# Designing a minibinder against TrbI

The target is TrbI, a bacterial type-F conjugative transfer system protein.

Target sequence: MGESSMSEQQDKPYEGDTVNDGATIAGKTSRWVKAGMLGLAGLLAMTGVAYMTAKAVTPEVVVFDMKGTVDLFMQQSAQLQLDEDKARVLTTRFNTALSDSLGEWQAAHNAIILVKPAVMSPQRDITNEIRADIARRTQGGQ

Starting binder sequence: EPVLFFPPPPPPDDSPLFAEFQEALSALQDRFDRSFGDVAEAEEMMDELQDLFLEFVRKRREAEEQ

Every structure and outcome here is a prediction, and none rests on a binding measurement.

## Round 1. What do F6R and F56L do to the starting binder?

Result: Predicted affinity is lower, so the start remains the running best. The binder's loop residue Phe6 had rested against target Phe73, Leu80 and Leu90, and Phe56, in its second helix, against target Ala78. The variant cannot be placed reliably, so neither change can be singled out.

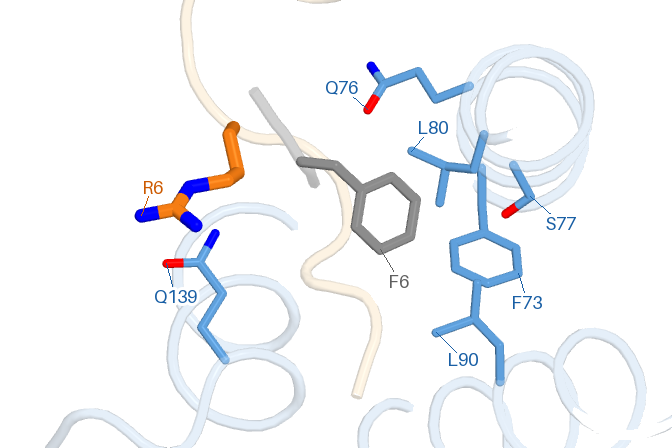
F6R, overlaid on the earlier pose near target Phe73, Leu80 and Leu90, with the old side chain gray, the new one orange and target residues blue. The close-ups each come from a single predicted structure, whose polar contacts are dashed; the text follows the consensus of the predictions, so the two can differ.

## Round 2. How do D30W and V57Y fare?

Result: The pair lowers predicted affinity and is dropped. Tryptophan cannot keep the salt bridge from first-helix Asp30 to target Lys67, and tyrosine adds bulk where second-helix Val57 met target Asp83. Either could matter, but the modelled pose is too uncertain to tell.

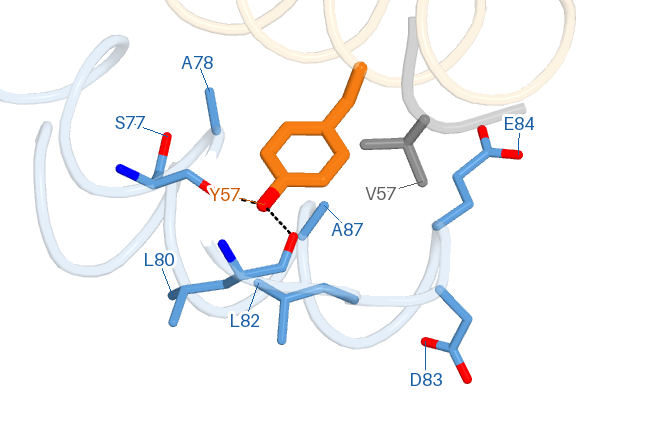
V57Y near target Leu82, Asp83 and Glu84.

## Round 3. What follows from P10A and F53W?

Result: Predicted affinity is far lower, and both are discarded. Loop residue Pro10 only grazed target Gln79, whereas second-helix Phe53 nestled among target Met74, Ser77, Ala78, Ala87 and Thr91. Tryptophan may be too large there, though no dependable pose shows this.

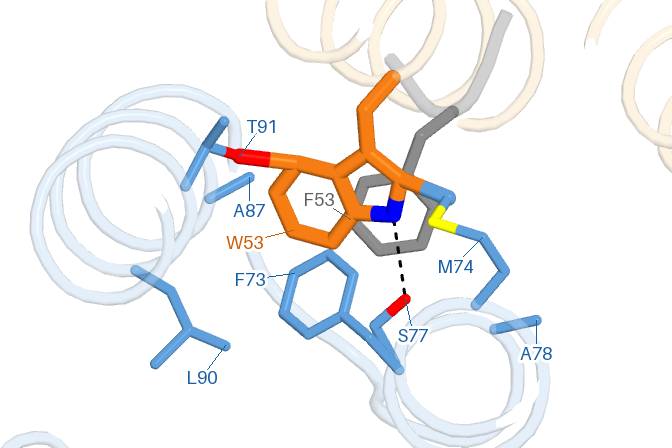
F53W among target Met74, Ala78, Ala87 and Thr91.

## Round 4. What about Q29R with A42F?

Result: Predicted affinity is about the same, and the start stands. In the first helix, Arg29 trades a hydrogen bond to target Lys67's backbone for a salt bridge with target Asp71. In the second, Phe42 reaches target Met66 and Leu98, where alanine had no lasting contact. These additions bring no net benefit.

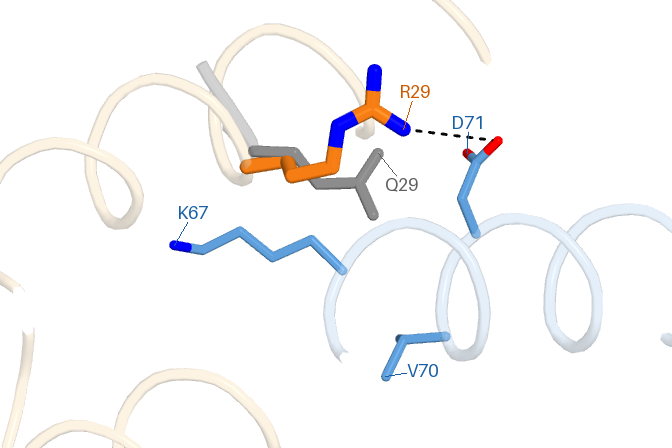
Q29R beside target Lys67, Val70 and Asp71.

## Round 5. What does A42L do alone?

Result: Predicted affinity hardly moves, so the change is left behind. Leu42 meets the target's nonpolar Met66 and Leu102, but the binder shifts and its Val3 and Phe5 leave target Arg131. Gains and losses may cancel.

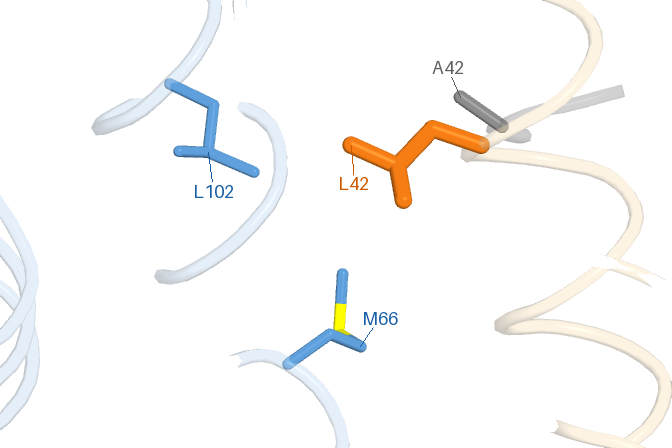
A42L near target Met66 and Leu102, with the old binder overlaid on the new pose.

## Round 6. How does P9D fare?

Result: Predicted affinity is essentially unchanged, and proline stays. This loop position had no consistent target contact, and aspartate only brushes target Gln76, Gln79 and Leu80, probably leaving its charge in water.

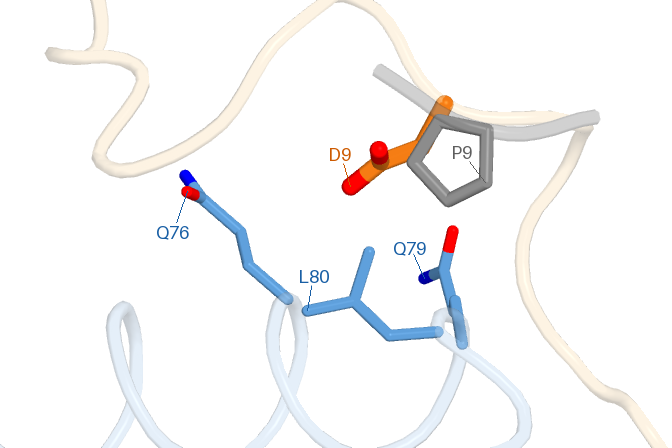
P9D near target Gln76, Gln79 and Leu80.

## Round 7. What is the effect of L4N?

Result: Predicted affinity holds level, and the change is not kept. Both side chains merely skim target Gln76, Ala135 and Gln139, so this loop position seems to gain little from being nonpolar.

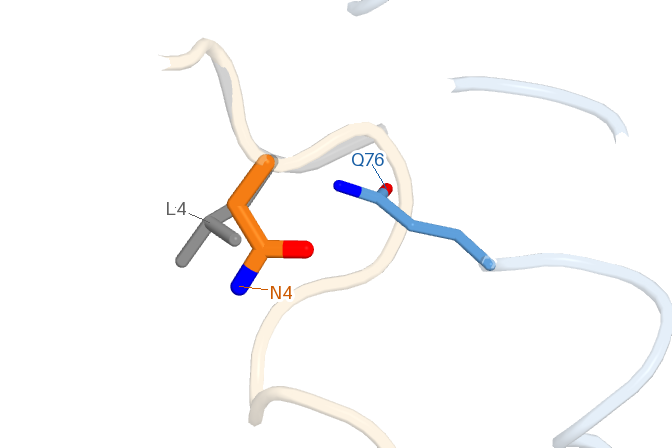
L4N beside target Gln76.

## Round 8. What happens with F36V and F53W?

Result: Predicted affinity is far lower, and the start remains the running best. Phe36, ending the first helix, had scarcely reached target Val115, and again no reliable pose emerges. F53W has now accompanied two large drops with different partners, suggesting that its site among the target's Ala78, Ala87 and Thr91 cannot take the larger ring.

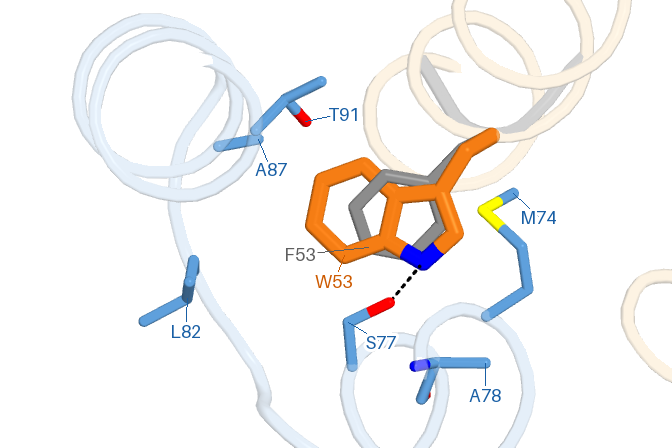
F53W near target Ser77, Ala78, Ala87 and Thr91.

## Round 9. What do F6H and M46L do?

Result: Predicted affinity is higher, and this becomes the running best. As the binder shifts, His6 gives up phenylalanine's nonpolar contacts and makes a backbone hydrogen bond to target Gln76. Second-helix residue 46 moves from target Met37 to Asn95 and Leu98, and binder Val39 reaches target Leu102. The new seating may explain the gain, but neither change is tested alone.

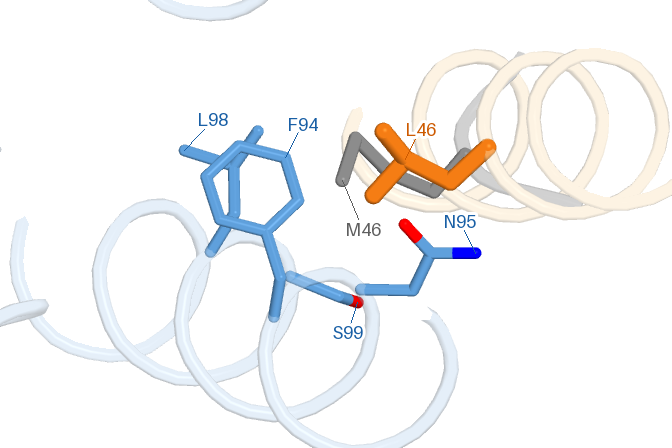
M46L near target Asn95 and Leu98, with the old binder overlaid on the new pose.

## Round 10. How does L25A fare?

Result: Predicted affinity is higher again, and the change carries forward. First-helix Leu25 had touched target Met74, while alanine makes no lasting contact. Binder Phe18 now reaches Met74 and binder Pro10 meets target Gln76, so removing bulk may let other residues settle closer.

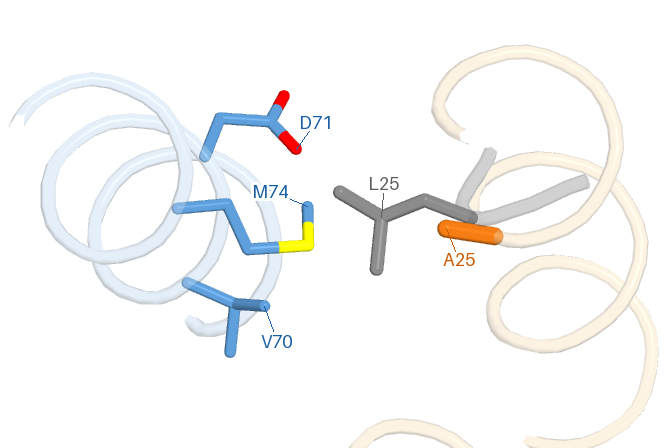
L25A near target Val70, Asp71 and Met74.

## Round 11. What comes of F21L and Q50R?

Result: Predicted affinity stays about level, and neither is adopted. First-helix Leu21 keeps phenylalanine's contact with target Met74. Second-helix Arg50 still lies against target Thr91 but loses glutamine's hydrogen bonds to Thr91, Thr92 and the Arg88 backbone. New contacts elsewhere, including binder Val39 with target Ile113, may compensate.

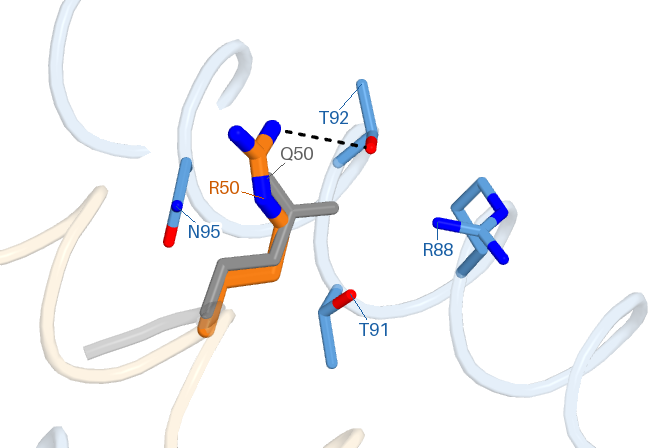
Q50R near target Arg88, Thr91 and Thr92.

## Round 12. What about L4M with L46I?

Result: Predicted affinity is lower, and both leucines stay. Met4 preserves the loop's contacts with target Phe73 and Thr138. Ile46 still touches target Asn95 and Leu98 but loses the backbone hydrogen bond to Asn95. Isoleucine branches close to the backbone and may suit this helix less well, though the two effects cannot be separated.

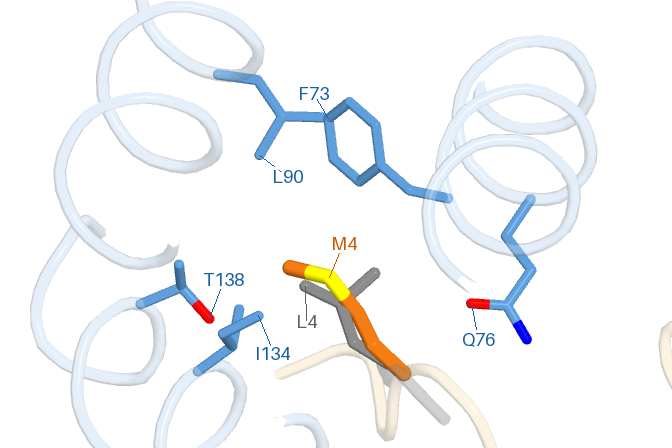
L4M near target Phe73 and Thr138.

## Round 13. What do Q22F and F36S do?

Result: The pair raises predicted affinity, giving a new running best. In the first helix, Phe22 lies against target Asp71, whereas glutamine only grazed target Gln75. Residue 36 has no lasting contact before or after, but its neighbour Gly37 gains a backbone hydrogen bond with target Val115, and binder Val39 meets target Met66. Serine may free this turn to approach the target's strand, although the credit could belong to either change.

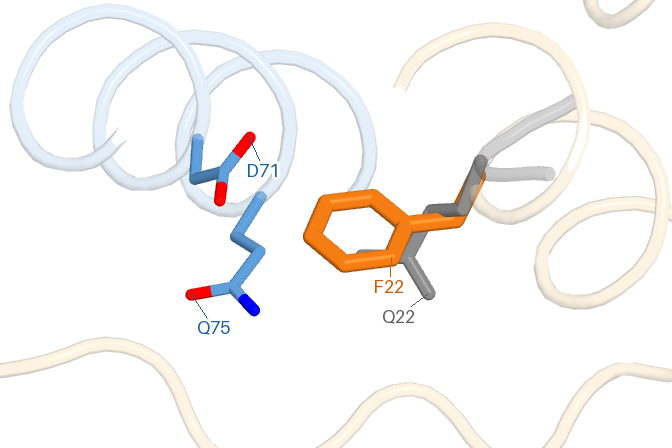
Q22F beside target Asp71 and Gln75.

## Round 14. How does Q29L fare?

Result: Predicted affinity is lower, so glutamine stays. Leucine keeps the contacts with target Lys67 and Val70 but cannot hydrogen-bond to target Asp71, and binder Ser26 loses its bond to Lys67. Since arginine also engaged Asp71 in round 4, this position appears to favor a hydrogen-bond donor.

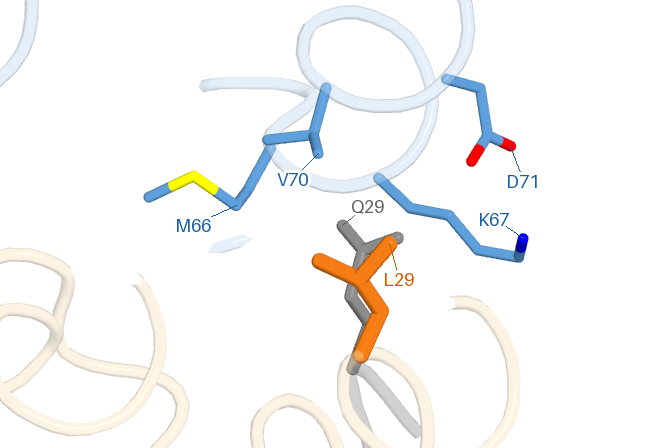
Q29L beside target Lys67, Val70 and Asp71.

## Round 15. What is the effect of L4E?

Result: Predicted affinity is much the same, and the running best stands. Glu4 gives up leucine's contacts with target Phe73 and Thr138 and makes a backbone hydrogen bond to target Gln76. Binder Val3 takes over at Phe73 and Thr138, which probably offsets the loss.

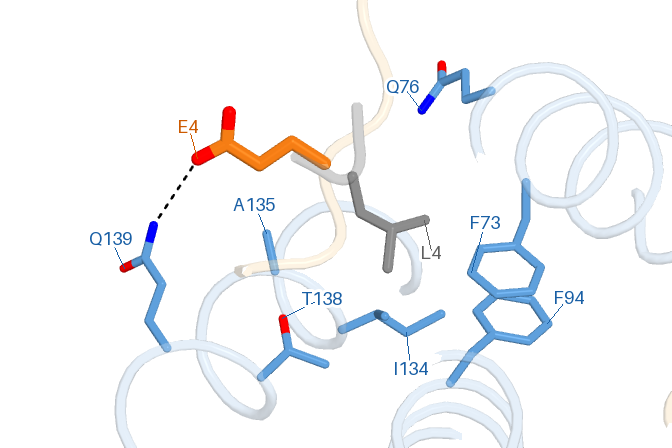
L4E near target Phe73, Gln76 and Thr138.

## Round 16. What follows from E1Q and V3I?

Result: Predicted affinity is higher, and both join the running best. At the binder's N-terminus, Gln1 gains a backbone hydrogen bond to target Arg93. Val3 had only brushed target Gln76, but Ile3 sits among target Phe73, Leu90, Phe94 and Thr138, replacing Leu4 there. Filling this largely nonpolar pocket plausibly helps, though V3I is not tested alone.

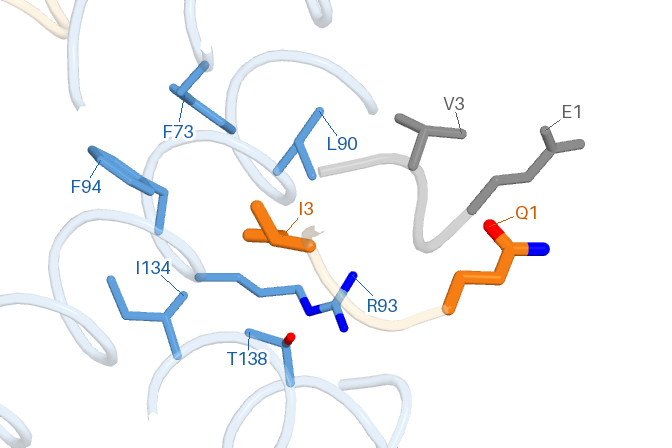
V3I and E1Q near target Phe73, Leu90, Arg93 and Phe94, with the old binder overlaid on the new pose.

## Round 17. What happens with F22Y and F56L?

Result: Predicted affinity is lower, and neither is kept. Tyr22 adds a hydrogen bond to target Asp71 but leaves target Gln75. Leu56 scarcely reaches target Ala78, and binder Arg60 loses its hold on target Gln81 and Leu82. F56L also figured in round 1's decline, hinting that the ring supports this end of the helix.

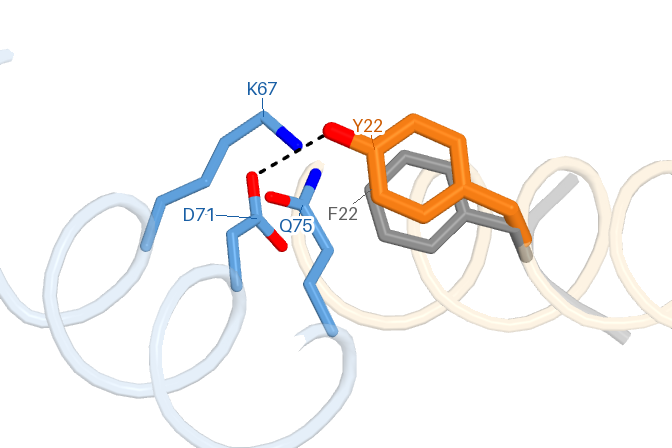
F22Y near target Asp71 and Gln75.

## Round 18. How does A42D fare?

Result: The change lowers predicted affinity and is dropped. Aspartate weakens the contact with target Met66, and binder Asp33 and Gly37 lose their contacts with target Val115. Leucine and phenylalanine were tolerated in earlier designs, so the problem is probably a charge beside a nonpolar surface, rather than size.

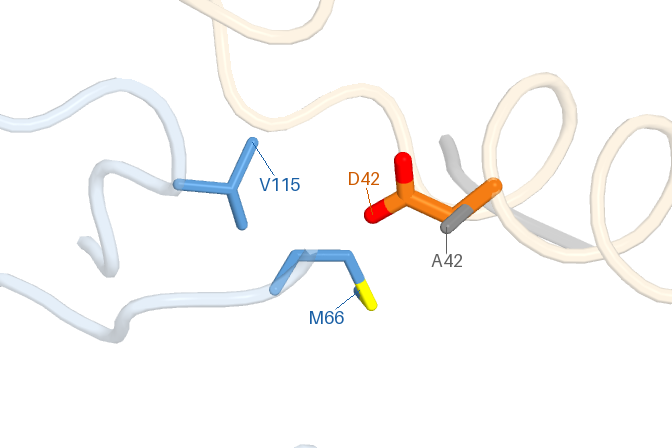
A42D near target Met66 and Val115.

## Which design is best overall?

The round 16 design is best, with far higher predicted affinity than the start and a confidently modelled interface. It carries E1Q, V3I, F6H, Q22F, L25A, F36S and M46L.

Final binder sequence: QPILFHPPPPPPDDSPLFAEFFEAASALQDRFDRSSGDVAEAEEMLDELQDLFLEFVRKRREAEEQ

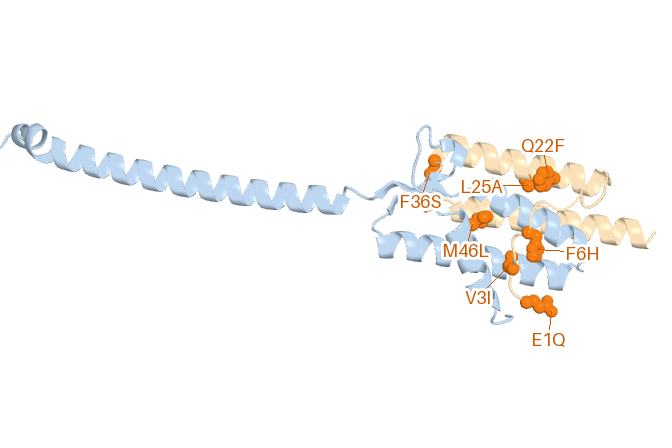
The final complex, with the target pale blue, the binder pale orange and side chains that differ from the start as orange spheres.

## What does TrbI want from a binder?

In the binder's opening loop, the predictions favor nonpolar side chains at Ile3 and Phe5, covering target Leu72, Phe73, Leu90 and Phe94. Position 4 is more forgiving.

Along the first helix, they favor Phe18, Phe21 and Phe22 over the target's Asp71 to Ala78 stretch, a small residue at 25, and a donor for target Asp71 at 29. The following turn, with Ser36, bonds through the backbone of Gly37 and Val39 to target Val115 and Ile113.

In the second helix, they favor an uncharged residue at 42 by target Met66, Leu46 against target Leu98, and Phe53 and Phe56 around target Ala78. Binder Gln50, Arg58 and Arg60 supply polar links to target Thr91, Glu84 and the Leu82 backbone.

The predictions argue against leucine at 29 and aspartate at 42. They also caution against tryptophan at 53 and leucine at 56, although those two appear only alongside other changes.